Biochemist: The target is the Co-chaperone DjlA N-terminal domain-containing protein, from bacteria: MEPARWILELMFLTAWSDGTFGSSEALAIHKLVAQVPLLRGLRQTGGIDLAAKRRLDERGLEACVREAAAAITDRAQRELAFQSCARVSGADGAFGPEEATVLRILREAWQFSDEDVQRLLVLATRP

The starting design is a 68-residue minibinder: SEEEAREELEKIVKESFEAIKERDKGKAEKALKKLRKFVKENPQYELLVHAAKNSIENLEKFLKELNS

Folding the sequences together gives this model.
């Protein structure tokens, strides 16, 4: 599976793990797929969002996230994935500053420093 | 195009959020009609349809609460 597909998987896992997969998360994912060159051209059809939900329900969030994290080896792609998941997690604007579970697992798996995480979260809040 | 559809939906979803925040029944009913039309006209855009249906559910719940 190519890195772009793993990043998309992480975005859907983020949306499903926040409770309900709402309109704000769906629009954020759609926009990211359209605007980010690496992600542009990925198809968002054929029940791909429901497939991620099925895997989450069957295997658990941590296992799914760690599988995707291990598959993405390039630093720039890891940073893109982290930013993208942060944008999805914050799409509602109603949640506090608490780090989403997906972001915490990625931070640990990729050993991002506190400085890295802060920089990436700031980037994820820009329009 | 799909991008035009997303931009249109973003405006309607914003309207629906504002209607609920303001507790404005008329705005909510107008947004609901727009969302239903969007789903009917854009069934090929699965993720956008998901977003629209979520907003429809939230508006329907809000309107029921106003009548209770």
């Amino acid at each position: 599976m190519e890195p772009a597909r793993w990043i998309l998987e992480l975005m859907f896992l983020t949306a499903w793990s926040d409770g309900t997969f709402g309109s704000s998360e769906a629009l954020a994912i759609h926009k990211l797929v359209a605007q980010v060159p690496l992600l542009r051209g990925l198809r968002q059809t054929g029940g791909i969002d429901l497939a991620a939900k099925r895997r989450l329900d069957e295997r658990g969030l941590e296992a799914c996230v760690r599988e995707a994290a291990a598959a993405i080896t390039d630093r720039a792609q890891r940073e893109l994935a982290f930013q993208s998941c942060a944008r999805v997690s914050g799409a509602d604007g109603a949640f506090g500053p608490e780090e989403a579970t997906v972001l915490r697992i990625l931070r640990e798996a990729w050993q991002f420093s506190d400085e890295d995480v802060q920089r990436l979260l700031v980037l994820a809040t820009r329009p | 195009s799909e991008e035009e559809a997303r931009e249109e939906l973003e405006k309607i979803v914003k309207e629906s959020f504002e209607a609920i925040k303001e507790r404005d029944k008329g705005k909510a009913e107008k947004a609901l009609k727009k969302l239903r039309k969007f789903v009917k006209e854009n069934p090929q855009y699965e993720l956008l349809v998901h977003a629209a249906k979520n907003s429809i559910e939230n508006l329907e719940k809000f309107l029921k609460e106003l009548n209770s």

How does it sit?

Structural biologist: Its first and third helices lie against the target's helix around S23, L27 and H30, with the third also reaching loops at F21 and T45 to G47. Every structure and effect here is predicted, and no binding was measured.

Biochemist: Suppose R6Y were introduced into the binder. What would happen to binding?

Structural biologist: It would probably weaken greatly. R6, in the first helix, hydrogen-bonds to the target's H30 and rests against K31. With tyrosine, no reliable complex emerges, so the cause is unclear.

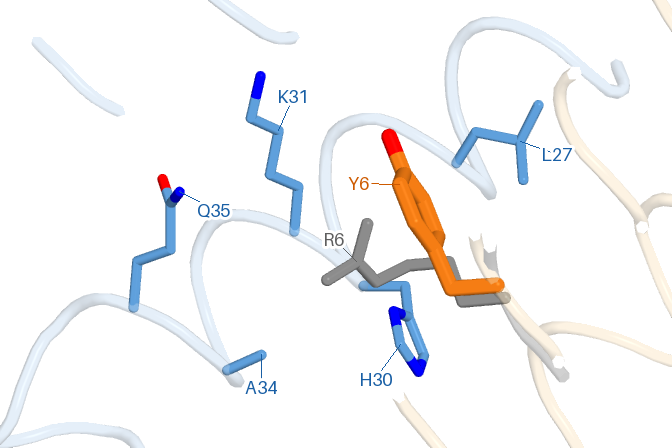
R6Y near target L27, H30 and K31, with the old side chain gray, the new orange and target residues blue. Only one of the repeated predictions is pictured each time, with dashes for its possible hydrogen bonds; some don't hold up in repeat predictions, and the text doesn't count them.

Biochemist: What does E2A/E10K do to affinity?

Structural biologist: Lowers it, in the prediction. In the first helix, E2 hydrogen-bonds to the target's H30 and E10 leans on its L27. The new residues only graze those partners, and some third-helix packing goes too. Either replacement could be responsible.

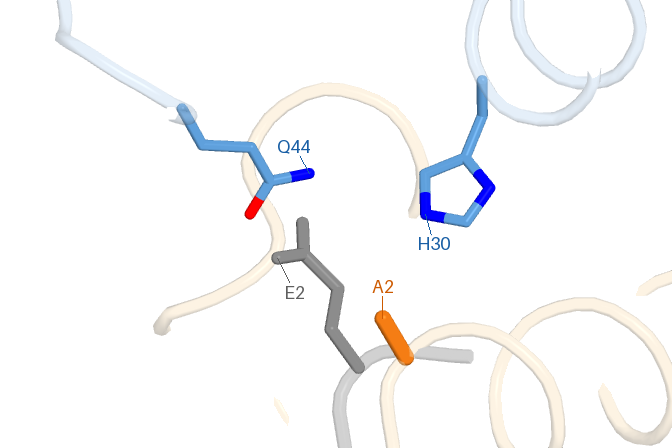
E2A beside target H30 and Q44.

Biochemist: Would the E2D mutant bind better or worse than the parent sequence?

Structural biologist: Better, as modelled, so it is kept. The shorter acid still touches the target's H30 without hydrogen-bonding, and the binder's E3 gains contact with target A34. However, R6 loses its hydrogen bond and nears the target's like-charged K31, so the contacts don't readily explain the gain.

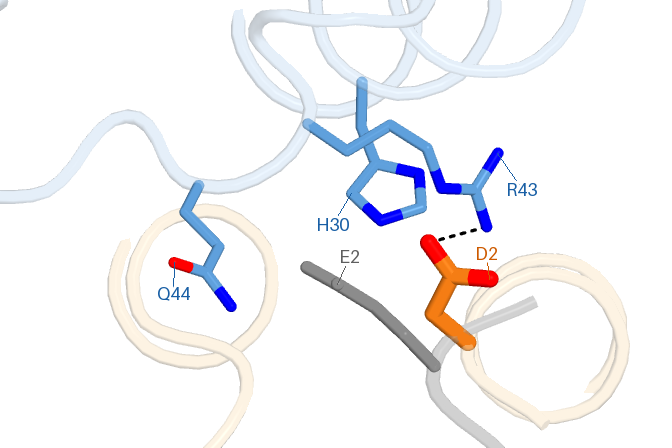
E2D with target H30, R43 and Q44.

Biochemist: Does E3D/E10A favour binding or disfavour it?

Structural biologist: The prediction disfavours it. E3 meets the target's A34 and hydrogen-bonds to its Q35, while E10 covers its L27. Both replacements shorten the side chain, and probably leave too little reach.

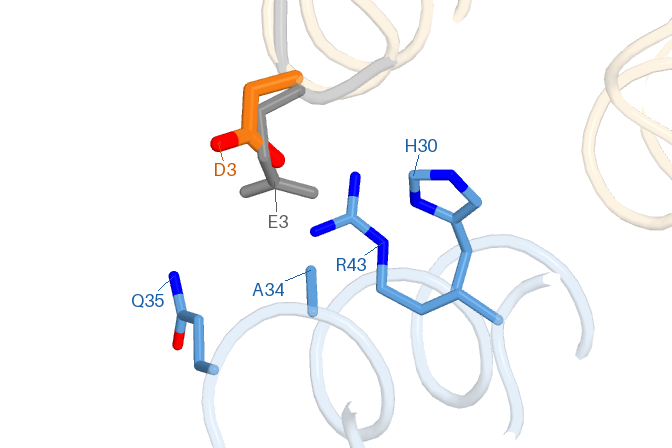
E3D near target A34 and Q35.

Biochemist: With E7K/L9A, does the binder become less sticky?

Structural biologist: No, it is predicted to be stickier, and this becomes the parent sequence. First-helix position 7 has no lasting target contact either way, and alanine 9 largely gives up leucine's contact with target L27. Meanwhile the binder's A51 regains L27, H50 meets target A26, and D2 hydrogen-bonds to target H30. The helices may settle differently, though neither replacement can be credited alone.

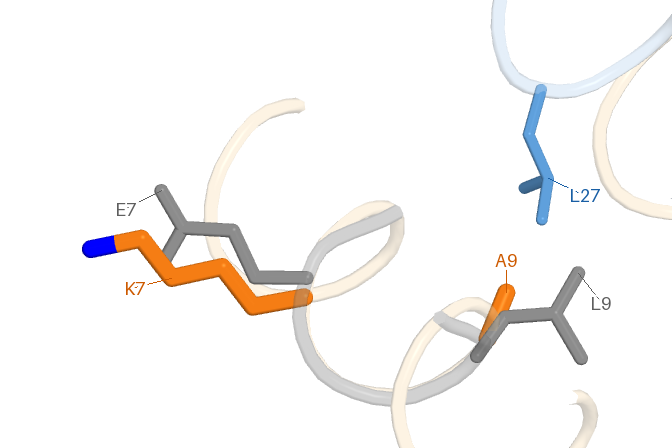
L9A and E7K, shown with target L27.

Biochemist: What would happen with N54M?

Structural biologist: Binding would likely weaken sharply. N54, in the third helix, hydrogen-bonds to both the backbone and side chain of the target's S23. Methionine lacks the amide for that and keeps only a contact with target G22.

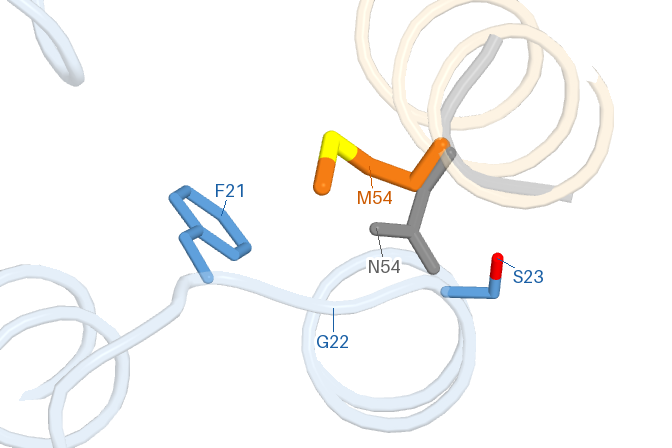
N54M beside target F21, G22 and S23.

Biochemist: How does V13K/F17M affect affinity?

Structural biologist: Predicted affinity falls steeply, with no dependable pose. In the first helix, V13 nestles against the target's S23 and L27, while F17 only brushes its S23 and S24. A long, charged lysine may suit valine's spot poorly, but the two effects aren't separated.

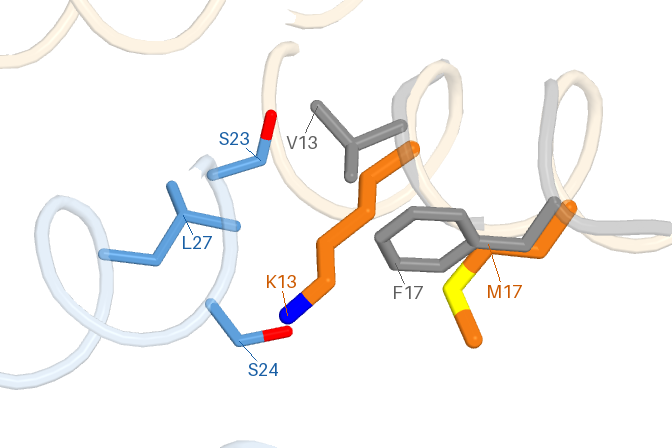
V13K/F17M overlaid on the earlier pose, with target S23, S24 and L27.

Biochemist: Is L48S better or worse than the parent sequence?

Structural biologist: Far worse, by prediction. L48, in the third helix, lies against the target's H30. Serine hydrogen-bonds to that histidine instead, which apparently cannot make up for the lost hydrophobic bulk.

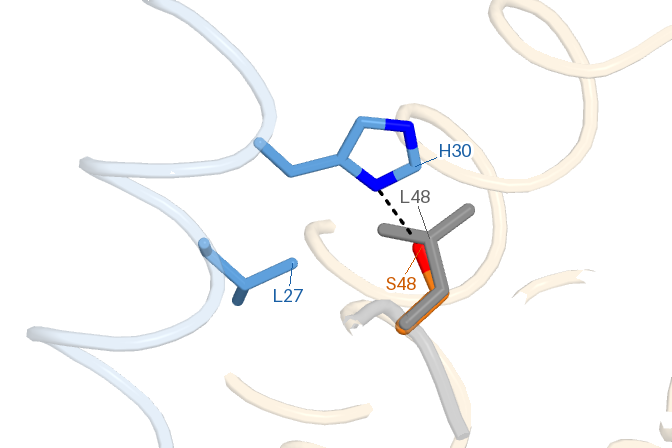
L48S near target L27 and H30.

Biochemist: Does R6Q/L48I favour binding?

Structural biologist: It is expected to disfavour it. Glutamine hydrogen-bonds to the target's H30 and L27 backbone, and isoleucine touches both residues. But D2 loses its hydrogen bond to H30, and E10 leaves L27. New contacts need not mean a net gain.

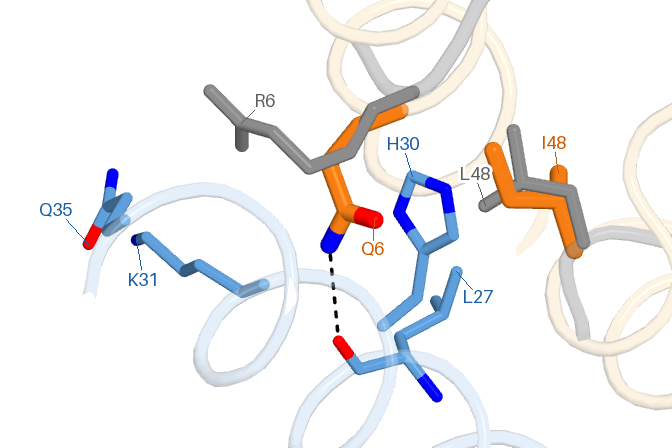
R6Q/L48I with target L27, H30 and K31.

Biochemist: Is the binder less sticky with E10R/E46P?

Structural biologist: Yes, much less in the model, which finds no convincing complex. E10 rests on the target's L27, and third-helix E46 skims its T45 and G46. Proline may distort the backbone, or arginine may fit badly.

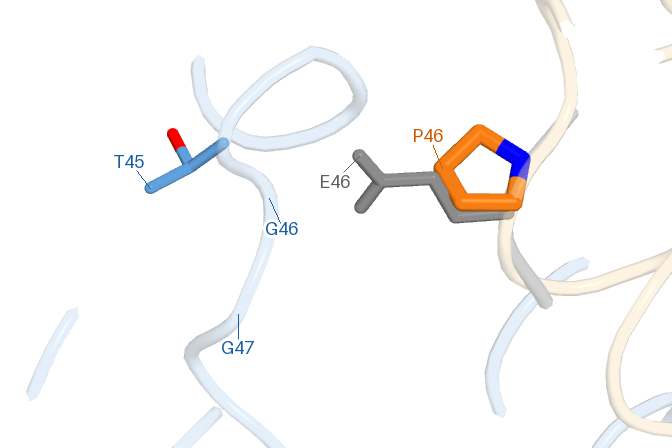
E46P overlaid on the earlier pose, beside target T45, G46 and G47.

Biochemist: Suppose we had N54K. What then?

Structural biologist: Binding would probably weaken. Like methionine, lysine keeps contact with the target's G22 but loses the hydrogen bonds to S23. That suggests asparagine's length and geometry matter beyond simple polarity.

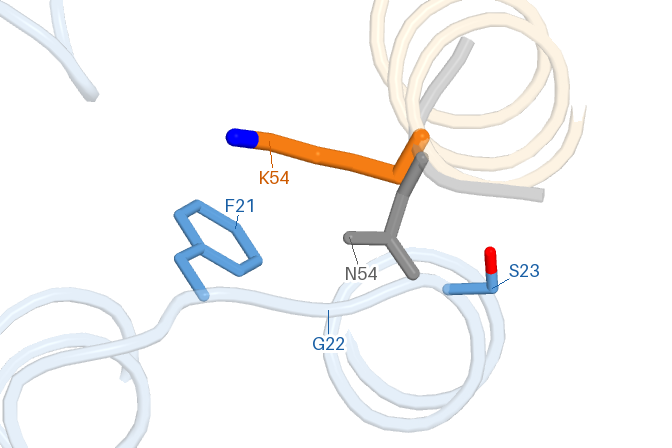
N54K beside target F21, G22 and S23.

Biochemist: What does D2E/R6F do to affinity?

Structural biologist: Raises it, as computed, and both replacements carry forward. The restored glutamate lies against the target's H30 as well as hydrogen-bonding to it. Phenylalanine spans target L27, H30 and K31, plausibly covering them well without setting a positive charge beside the lysine, though its share isn't isolated. Tyrosine fared very differently here, perhaps because of its hydroxyl or because that parent sequence still had E7 and L9.

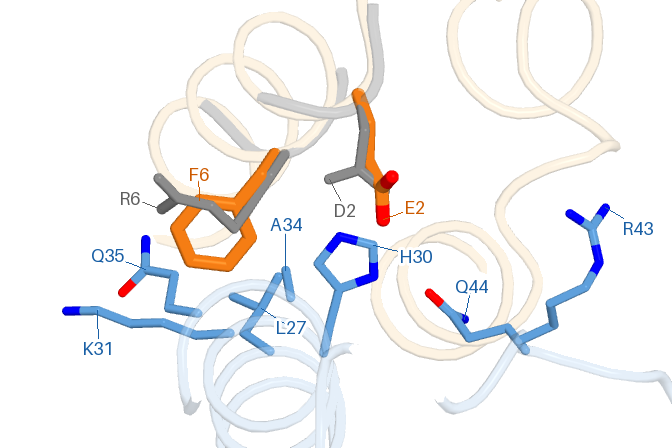
R6F/D2E with target residues including L27, H30 and K31.

Biochemist: Would K14E/F17Q bind better or worse?

Structural biologist: About the same, in the prediction, so the parent sequence stays. Neither first-helix residue holds a steady target contact beforehand. Glutamine adds a hydrogen bond to the target's S24, perhaps too exposed to water to matter.

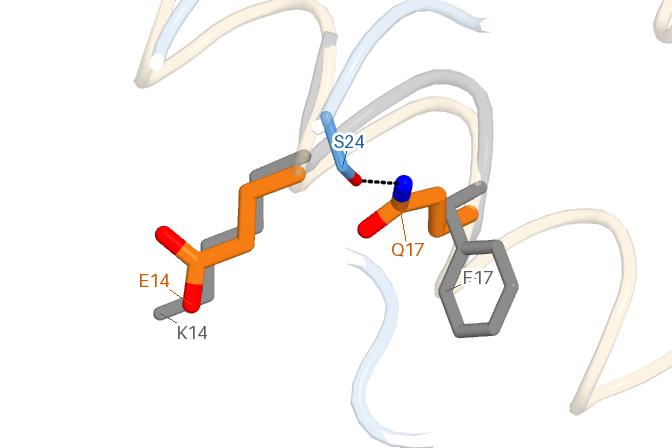
F17Q and K14E, shown with target S24.

Biochemist: Does E46D favour binding or disfavour it?

Structural biologist: Neither, the model suggests, and it isn't kept. E46 touches the target's T45 and hydrogen-bonds to its G46 backbone. Aspartate hardly reaches that loop, while the binder's N54 regains packing against target S23. The loop contact seems dispensable.

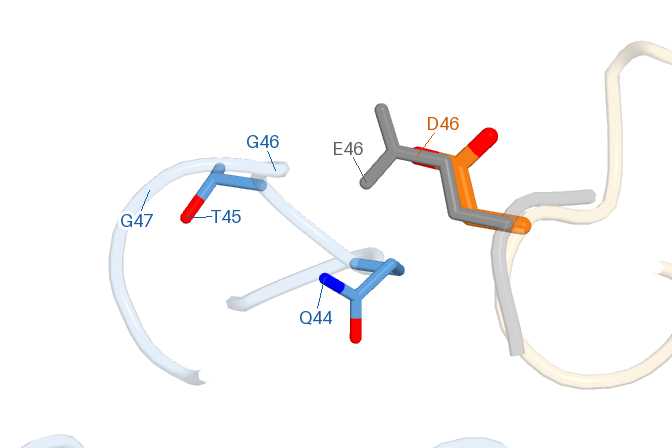
E46D beside target residues Q44 to G47.

Biochemist: Does H50K/A51E make the binder less sticky?

Structural biologist: Yes, far less as predicted, with no trustworthy pose. In the third helix, H50 hydrogen-bonds to the target's F21 backbone and sits against F21 and A26, while A51 tucks against target S23 and L27. Glutamate may crowd alanine's space, and lysine cannot mimic histidine's ring.

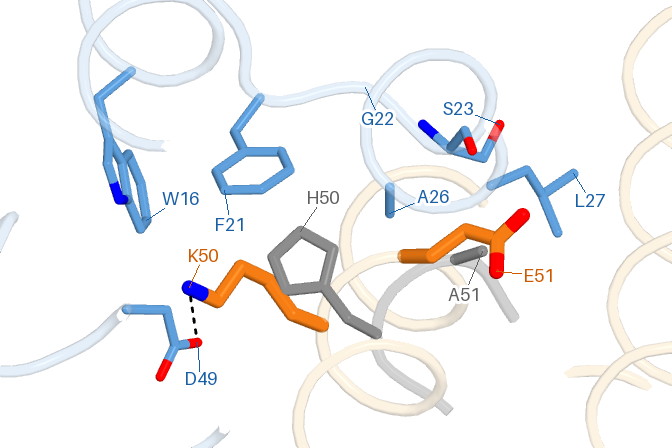
A51E/H50K overlaid on the earlier pose, near target F21, S23, A26 and L27.

Biochemist: What would H50Q/S55V do?

Structural biologist: It would likely weaken binding greatly. H50's contacts go, as do the hydrogen bonds from third-helix S55 to the target's S23. The binder adopts a different pose, with glutamine against target F95 and valine grazing target Q118. One or both original residues probably help fix its position.

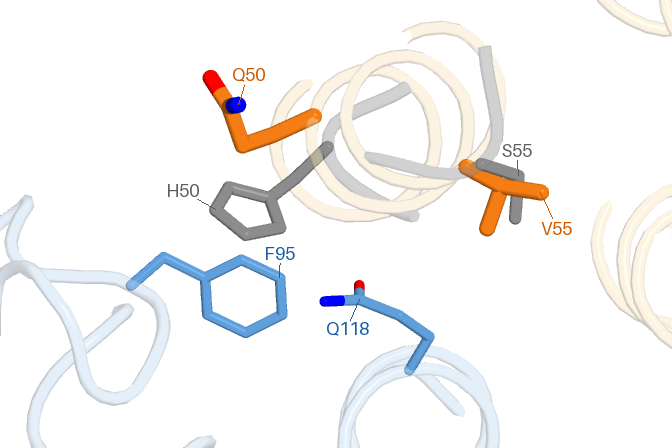
H50Q/S55V with the old binder overlaid on the new pose, near target F95 and Q118.

Biochemist: And what does E2L/L47A do to affinity?

Structural biologist: Lowers it greatly in the prediction, leaving no credible complex. Leucine cannot make E2's hydrogen bond to the target's H30. Alanine is probably too small to replace third-helix L47 among target F12, I29 and H30. Both losses may contribute.

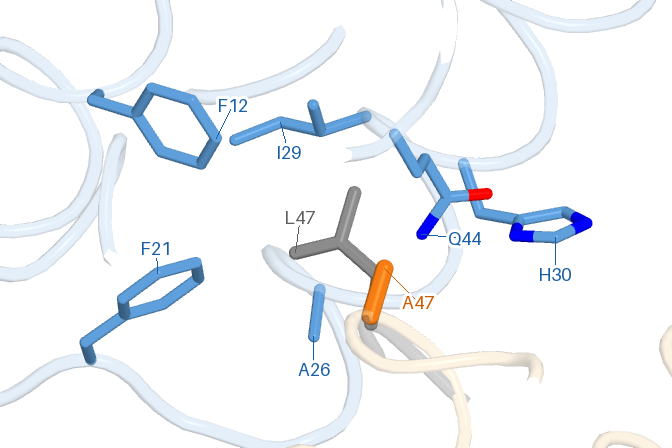
L47A overlaid on the earlier pose, near target F12, I29 and H30.

Biochemist: Which design comes out best overall?

Structural biologist: The one carrying R6F/E7K/L9A, with position 2 back at glutamate: SEEEAFKEAEKIVKESFEAIKERDKGKAEKALKKLRKFVKENPQYELLVHAAKNSIENLEKFLKELNS

It is predicted to bind far better than the start, with a confidently modelled interface.

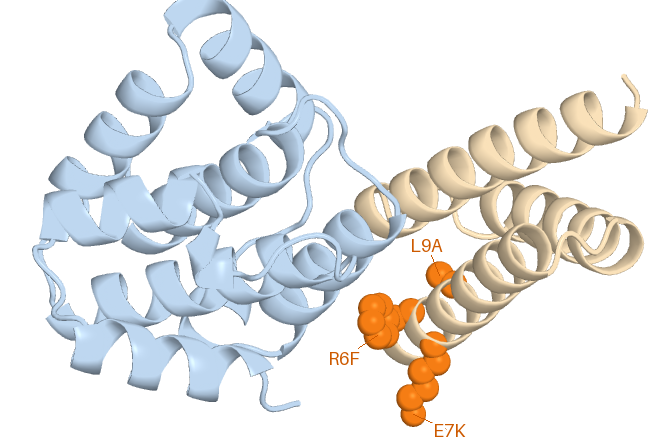
The final complex, target pale blue and binder pale orange, with side chains that differ from the start as orange spheres.

Biochemist: So what does this target want from a binder?

Structural biologist: The predictions favour hydrophobic cover around the target's L27 and H30, from binder F6, V13, L47 and L48, with an acid at position 2 beside H30. They also favour precise hydrogen bonds, from binder H50 to the target's F21 backbone and from N54 and S55 to its S23, with a small residue at 51 alongside. The evidence is clearest for L48 and N54, which were changed alone; most of the rest comes from paired replacements.

Binder positions 14 and 17 look tolerant, and 46 accepts either acid. The predictions argue against shrinking the third-helix leucines, putting long side chains at 54 or charges at 13 and 51, and giving up hydrophobic packing merely to gain a hydrogen bond.